# Editing a nanobody against a prealbumin-like fold domain

The target is a prealbumin-like fold domain-containing protein from Bacillaceae.

Target sequence: EKVTGQFEIVKVDAEDETKVLSDAEFEVYKDGKKVDTLRTDKTGKVISQKLEPGTYTLKETKAPQGYKLLKEEIEVVVEADKVVEVQIENAKEL

Starting nanobody, numbered sequentially along the chain: QVQLVESGGGLVQAGGSLRLSCAASGSISGIKRMGWYRQAPGKQRELVAAILSGGAIQYADSVKGRFTLSRDNAKNTVYLQMNSLKPEDTAVYYCNVKDSGEYWGQGTQVTVSS

A model of the two together, with the target as the first chain:
Amino acid sequence: EKVTGQFEIVKVDAEDETKVLSDAEFEVYKDGKKVDTLRTDKTGKVISQKLEPGTYTLKETKAPQGYKLLKEEIEVVVEADKVVEVQIENAKEL
Amino acid sequence: QVQLVESGGGLVQAGGSLRLSCAASGSISGIKRMGWYRQAPGKQRELVAAILSGGAIQYADSVKGRFTLSRDNAKNTVYLQMNSLKPEDTAVYYCNVKDSGEYWGQGTQVTVSS
């Protein structure tokens, strides 16, 4: 029997965690295949669709305006019946 | 205050392996990120790998598949297993912990000879 879990991205400024960042876009991959695209809302958050438990890779494809694109990929492990919080930071371009 | 103790650096031939460790102690108020950065001469310090709050792990593209970050929560210790080392991995590796503040180790030299 398959069960599902989710993750939630929380996007913040690297120097000030109280500053949430909207409009960051991420591609979500499982086993090298894209399974979703996510965009943070005006509270700086986005929750994934329900996913089978397992390891997923996040790649930022659009940075919030004024911020550097995150070059690093993020591995997140989705666990059954849990919502895993992933806090991700961007540095300002300045 | 947080104290960081790094170990495991050294000289190794290309293709070899090293394991770095970093133990955090002191007044830790909830770790938001813990991991490793590196800096080669003449280059900016760059992220190698970090464990984020909630357990997700961030890796630089250049090390993904070769380096593995793990954590022993009982010891507040992270380990960086570095396999298939290349000369371009040569750098000073710094442990980094972020809670309400940000803390850096003294750095440990990793040198990969061809």

All structures and outcomes here are computed predictions, and none comes from an experiment.

## The CDR loops at the target's surface

Is A56R predicted to be deleterious to binding, compared with the reference (the best design so far, here the starting nanobody)?

Prediction: Yes, deleterious. The binder's A56, in CDR2, rests against the target's V76 and V86, whereas the arginine variant has no reliable bound pose. A long, charged side chain probably fits poorly where a methyl group meets two valines.

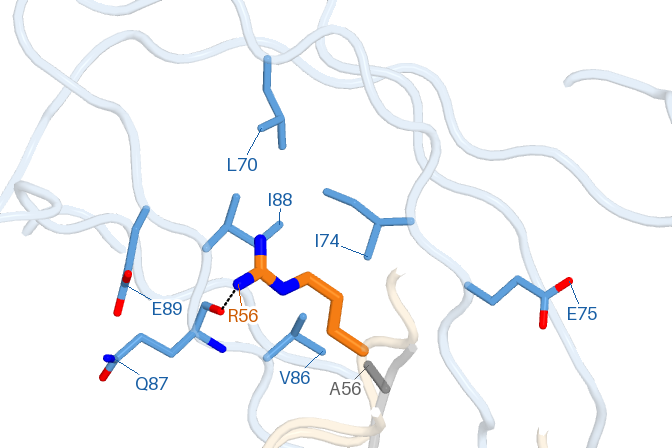
A56R near target residues I74, E75 and V86, with the old side chain in gray, the new one in orange and the target's residues in blue. The close-ups each come from a single predicted structure, whose polar contacts are dashed; the text counts only contacts that most of the models share.

Does the variant with R33E and G54F weaken or strengthen the modelled association with the target?

Prediction: Weakens it. In the reference, R33 of CDR1 forms a salt bridge with the target's E89, and G54 of CDR2 grazes the target's V84 and E85. The variant cannot be placed with confidence. Charge repulsion at 33 and crowding at 54 are both plausible, but this pair does not separate them.

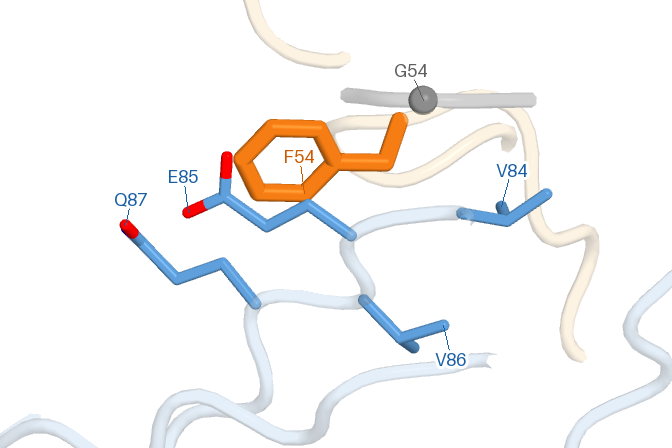
G54F beside target residues V84 and E85, with the variant laid onto the reference pose.

True or false: with D99R, the binder is no longer expected to bind as well as the reference.

Prediction: True, it binds less well. The binder's D99, in CDR3, has no steady contact with the target, yet arginine here leaves the pose uncertain. The contacts do not explain the loss.

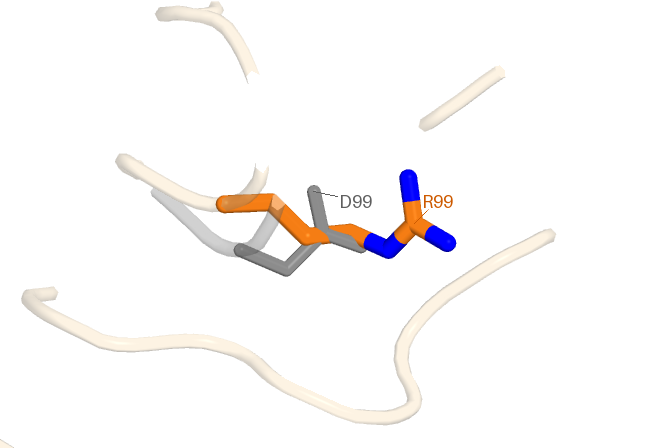
D99R, with no target residue close enough to draw.

Is it correct to say that the variant with G54K and I57F outperforms the reference in predicted binding?

Prediction: Incorrect; performance is about on par, and neither edit is kept. The binder docks differently. Its K54 lies against the target's E72, away from V84 and E85, and the backbone hydrogen bond from CDR2 position 57 moves from the target's E75 to Q87. The tie therefore says little about either edit in the original pose.

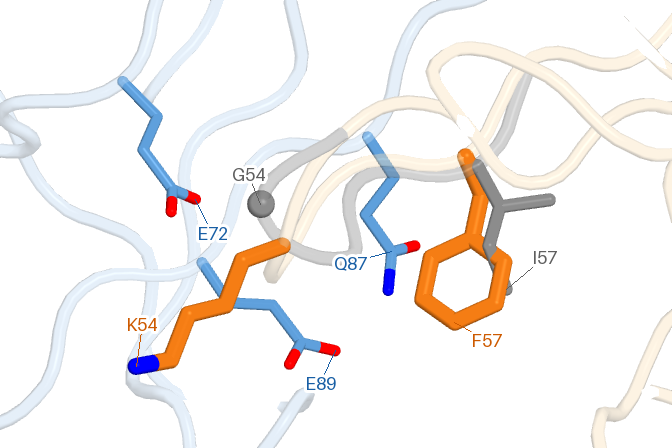
G54K and I57F near target residues E72, Q87 and E89, with the old binder laid onto the new pose.

## The target's acidic patch and nonpolar strand residues

With K98G, would the modelled binder hold onto the target more firmly?

Prediction: No, less firmly. K98 in CDR3 forms a salt bridge with the target's E89 and a hydrogen bond to the backbone of its A14. Glycine has no side chain to supply either, and no dependable pose emerges. The lysine likely anchors this part of the interface.

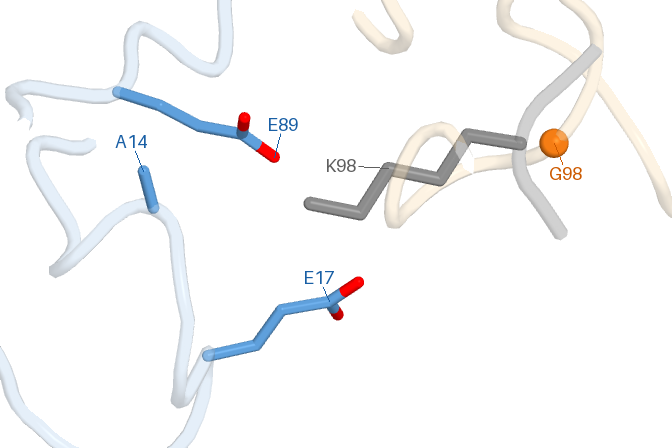
K98G near target residues A14, E17 and E89, with the variant laid onto the reference pose.

Does A56D make this a better or a worse binder in the model?

Prediction: A worse binder. Aspartate replaces the alanine that meets the target's V76 and V86, and the pose becomes unreliable. Both charges have now fared poorly here, suggesting that the site prefers a small, nonpolar residue.

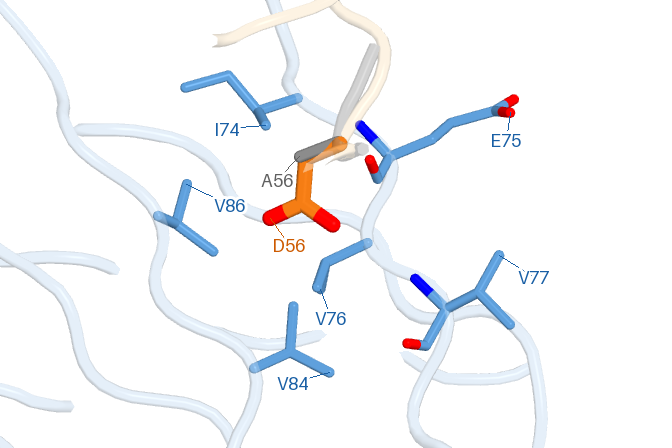
A56D near target residues V76 and V86, with the variant laid onto the reference pose.

Is R33F expected to be deleterious to binding?

Prediction: Yes, deleterious. Phenylalanine cannot reproduce the binder's salt bridge to the target's E89, and the model settles on no convincing complex. As a single edit, this supports arginine at 33, although the ring's shape may matter as well as the missing charge.

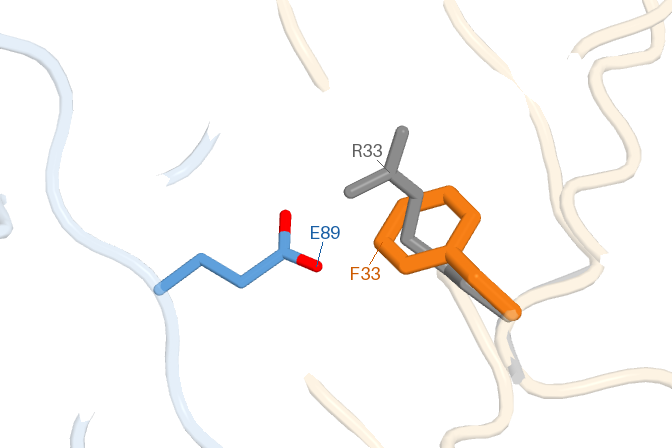
R33F beside target residue E89, with the variant laid onto the reference pose.

Does L52S weaken or strengthen the predicted association?

Prediction: Weakens it. L52 in CDR2 only brushes the target's I74, V86 and Q87, but with serine the docking is uncertain. Leucine may cover this largely nonpolar patch, or support its own loop, in a way that a small polar residue cannot.

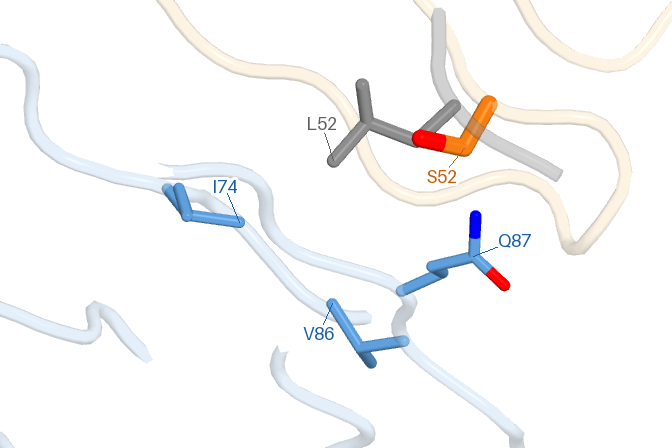
L52S near target residues I74, V86 and Q87, with the variant laid onto the reference pose.

## CDR3 at the margin of the interface

True or false: with D99H, the binder is no longer predicted to bind as well as the reference.

Prediction: False; it binds about as well, and the reference stands. Neither residue at binder position 99 touches the target steadily. The salt bridge between the binder's R33 and the target's E89 disappears at no evident cost, so that bridge may not be the whole reason arginine suits position 33.

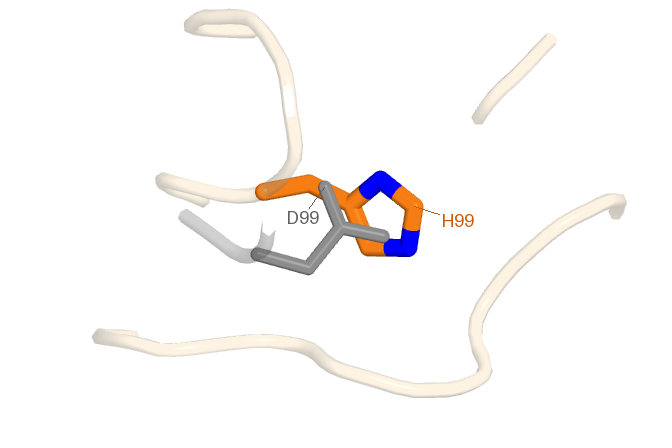
D99H, with no target residue near enough to show.

Is it correct to say that D99K outperforms the reference in modelled binding?

Prediction: Incorrect; it is roughly level, so D99 stays. Lysine also makes no lasting contact with the target. Because it is tolerated, positive charge alone cannot account for the result with D99R.

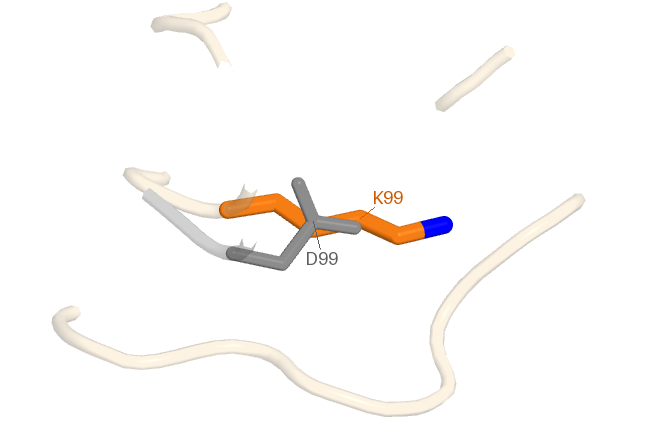
D99K, with no target residue within drawing range.

## CDR2 along the target's strands

With L52R and I57W, would the binder be expected to hold the target more firmly?

Prediction: No, less firmly. In the reference, L52 lightly touches the target's I74, V86 and Q87, and I57 pairs backbone to backbone with its E75. The variant lacks a trustworthy pose. Charge at 52 or bulk at 57 could be responsible.

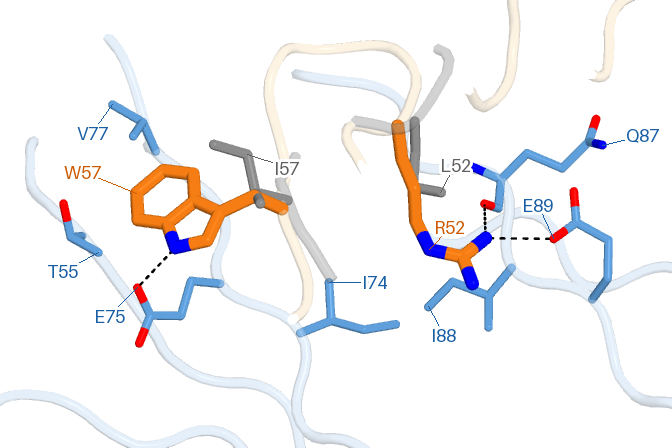
L52R and I57W near target residues I74, E75, V77 and Q87.

Does Q58G give a better or a worse predicted binder?

Prediction: A worse binder. Q58 in CDR2 lies against the target's E72 and I74, and its neighbors I57 and Y59 hydrogen-bond to the backbone of the target's E75 and E73. With glycine, no pose is well supported. Removing the side chain probably sacrifices packing and loosens this paired stretch.

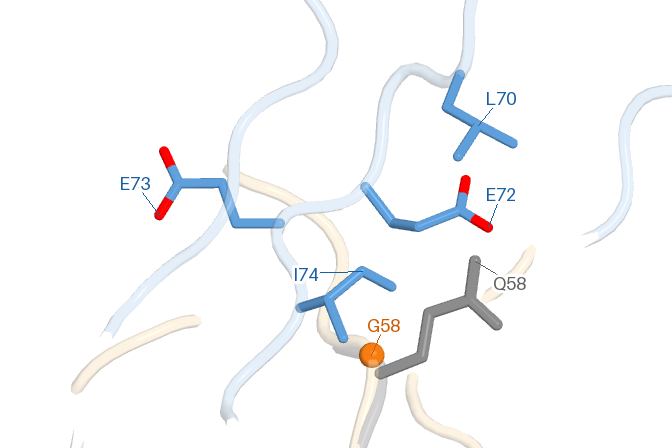
Q58G near target residues L70, E72 and I74.

Is the combination of I28L and S53T predicted to be deleterious to binding?

Prediction: No; it is advantageous, and this variant becomes the reference. Position 28, in CDR1, has no steady target contact before or after. In CDR2, S53 only skims the target's E85 and Q87, whereas T53 hydrogen-bonds to the backbone of Q87. That points toward threonine as the cause, though this variant alone cannot assign the credit.

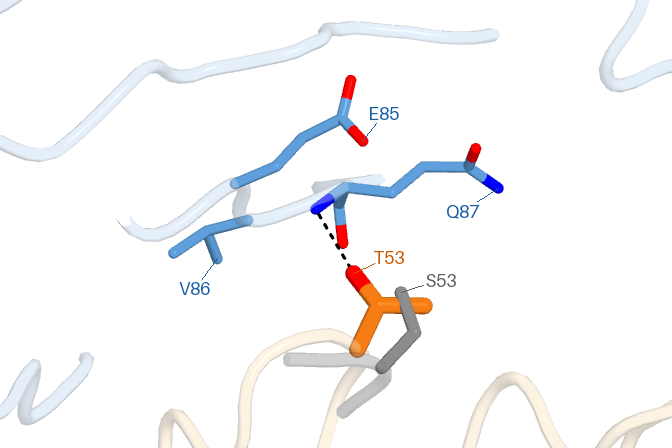
S53T beside target residues E85, V86 and Q87.

Does G55N weaken or strengthen the computed association?

Prediction: Strengthens it greatly, and N55 joins L28 and T53 in the reference. Neither glycine nor asparagine at this CDR2 position contacts the target steadily, and the binder's K32 even stops packing against the target's E17. The contacts do not explain the gain. Asparagine may steady the turn, since it tolerates some glycine-like backbone shapes while being less flexible.

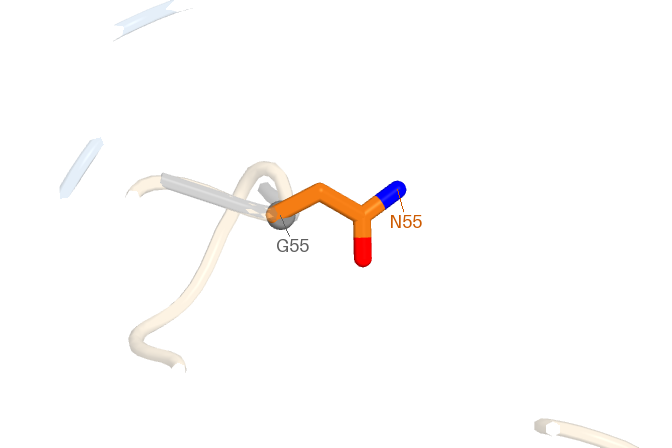
G55N, with no target residue close enough to appear.

True or false: with L52K and T53L, the modelled binder no longer binds as well as the reference.

Prediction: True, it binds far less well. In the current reference, L52 packs against the target's I74, while T53 rests on Q87 and hydrogen-bonds to the backbone of E85 and Q87. The variant has no credible pose. It brings charge to a nonpolar contact and removes a hydroxyl, and either change could hurt.

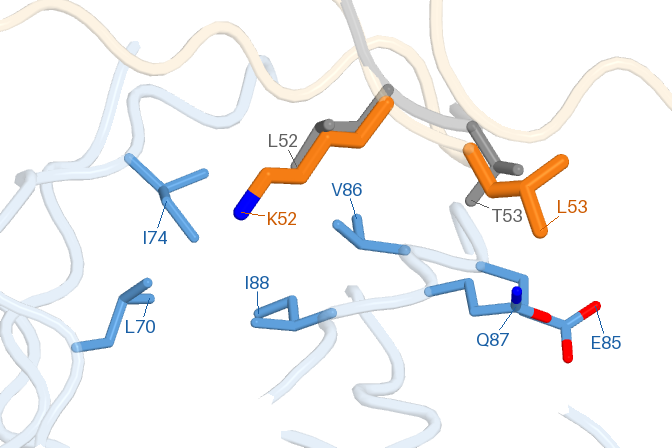
L52K and T53L near target residues I74, E85 and Q87, with the variant laid onto the reference pose.

Is it correct to say that Q58M outperforms the reference in predicted binding?

Prediction: Correct; it outperforms the reference, and M58 is carried forward. The binder's Q58 now packs only against the target's I74, while methionine reaches L70, E72 and I74. A flexible, nonpolar side chain seems well suited to this patch, which also fits the loss seen with glycine.

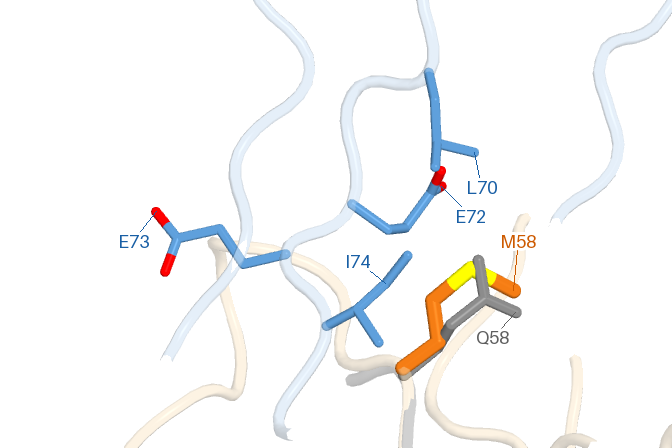
Q58M near target residues L70, E72 and I74.

## The CDR2 turn and its neighbors

With L28I and T53S, which restore two starting residues, would the modelled binder hold on more firmly?

Prediction: No, less firmly. Binder position 28 still has no steady target contact. S53 keeps the hydrogen bonds to the backbone of the target's E85 and Q87, and the binder's K32 regains its packing against E17. These contacts offer no reason for the decline.

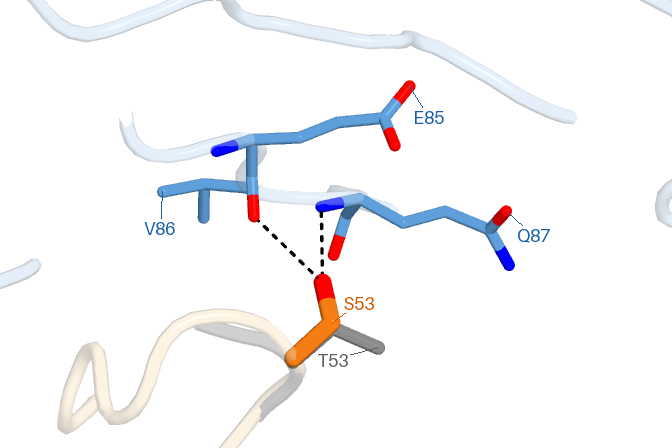
T53S near target residues E85, V86 and Q87.

Does T53S alone make this a better or a worse binder in the model?

Prediction: A worse binder, so T53 stays. Serine keeps the hydrogen bond to the backbone of the target's Q87 but loses the one to E85. This isolates a benefit of threonine. Because the previous variant declined with both bonds intact, threonine's extra methyl group may help by filling space or restraining the loop.

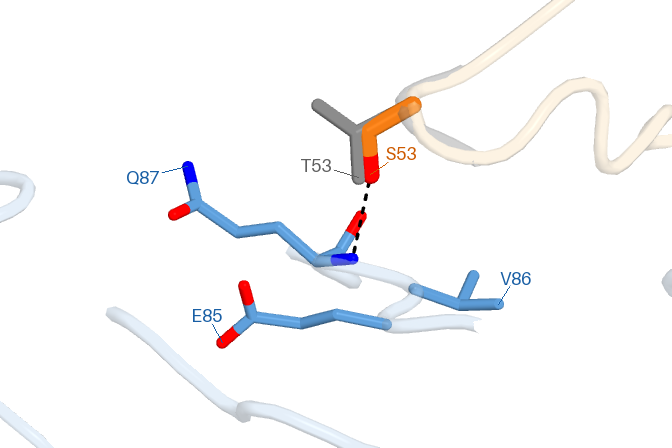
T53S on its own, beside target residues E85, V86 and Q87.

Is the pairing of G54I and I57W expected to be deleterious to binding?

Prediction: Yes, strongly deleterious, and neither edit is kept. I54 loses glycine's light touch on the target's V84 and E85. W57 keeps the backbone pairing with the target's E75, adds another hydrogen bond to it, and packs against E75 and V77. The binder's N55 gains hydrogen bonds to V77 and E79.

However, the binder's T53 loses its bonds to the target's E85 and Q87, and Y59 loses its backbone pairing with E73. The new contacts apparently do not make up for these, and neither edit can be singled out.

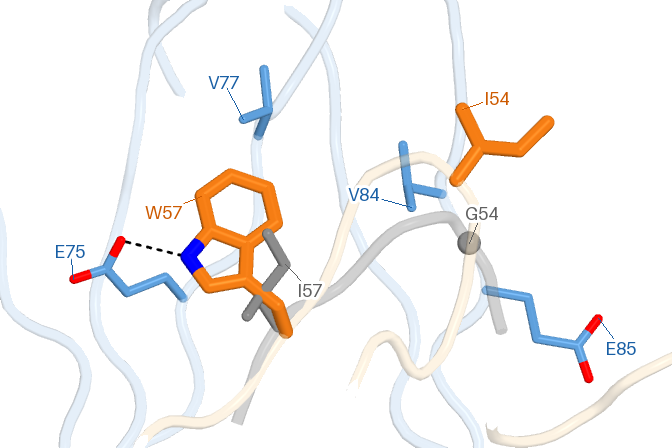
G54I and I57W near target residues E75, V77, V84 and E85.

## The whole interface

The best design carries I28L, S53T, G55N and Q58M. It is predicted to bind far better than the starting nanobody, and its modelled interface is moderately confident.

Final sequence: QVQLVESGGGLVQAGGSLRLSCAASGSLSGIKRMGWYRQAPGKQRELVAAILTGNAIMYADSVKGRFTLSRDNAKNTVYLQMNSLKPEDTAVYYCNVKDSGEYWGQGTQVTVSS

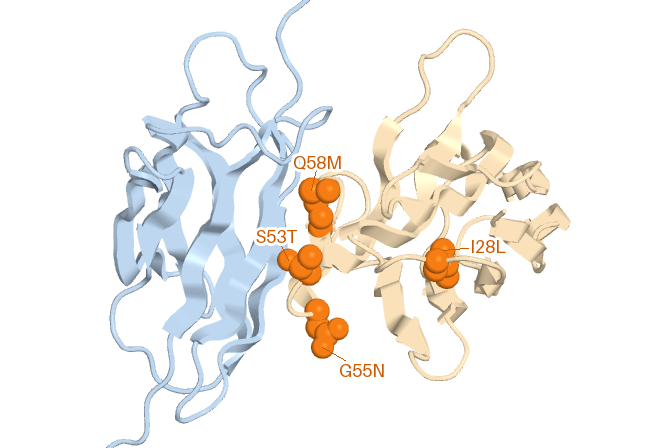
The final complex, with the target in pale blue, the binder in pale orange and side chains that differ from the start as orange spheres.

The predictions favor a binder whose CDR2 pairs with the target's strands. The backbones of binder I57 and Y59 bond to target E75 and E73, and the small, hydroxyl-bearing T53 reaches the backbone of E85 and Q87. Nonpolar side chains fill in around these bonds: alanine at 56 against target V86, leucine at 52 against I74, and methionine at 58 across L70, E72 and I74. Asparagine is favored over glycine at 55, despite making no steady contact.

Positive binder residues meet the target's acidic ones. R33 and K98 pair with E89, K32 with E17, and the framework's K64 with E73, although edits tested only the first two of these positions.

The predictions argue against charge at 56, glycine at 58 or 98, serine at 52 or 53, phenylalanine at 33 and arginine at 99. Charge at 52 and bulky residues at 54 or 57 also call for caution, though they were tried only in combinations and never improved on the reference.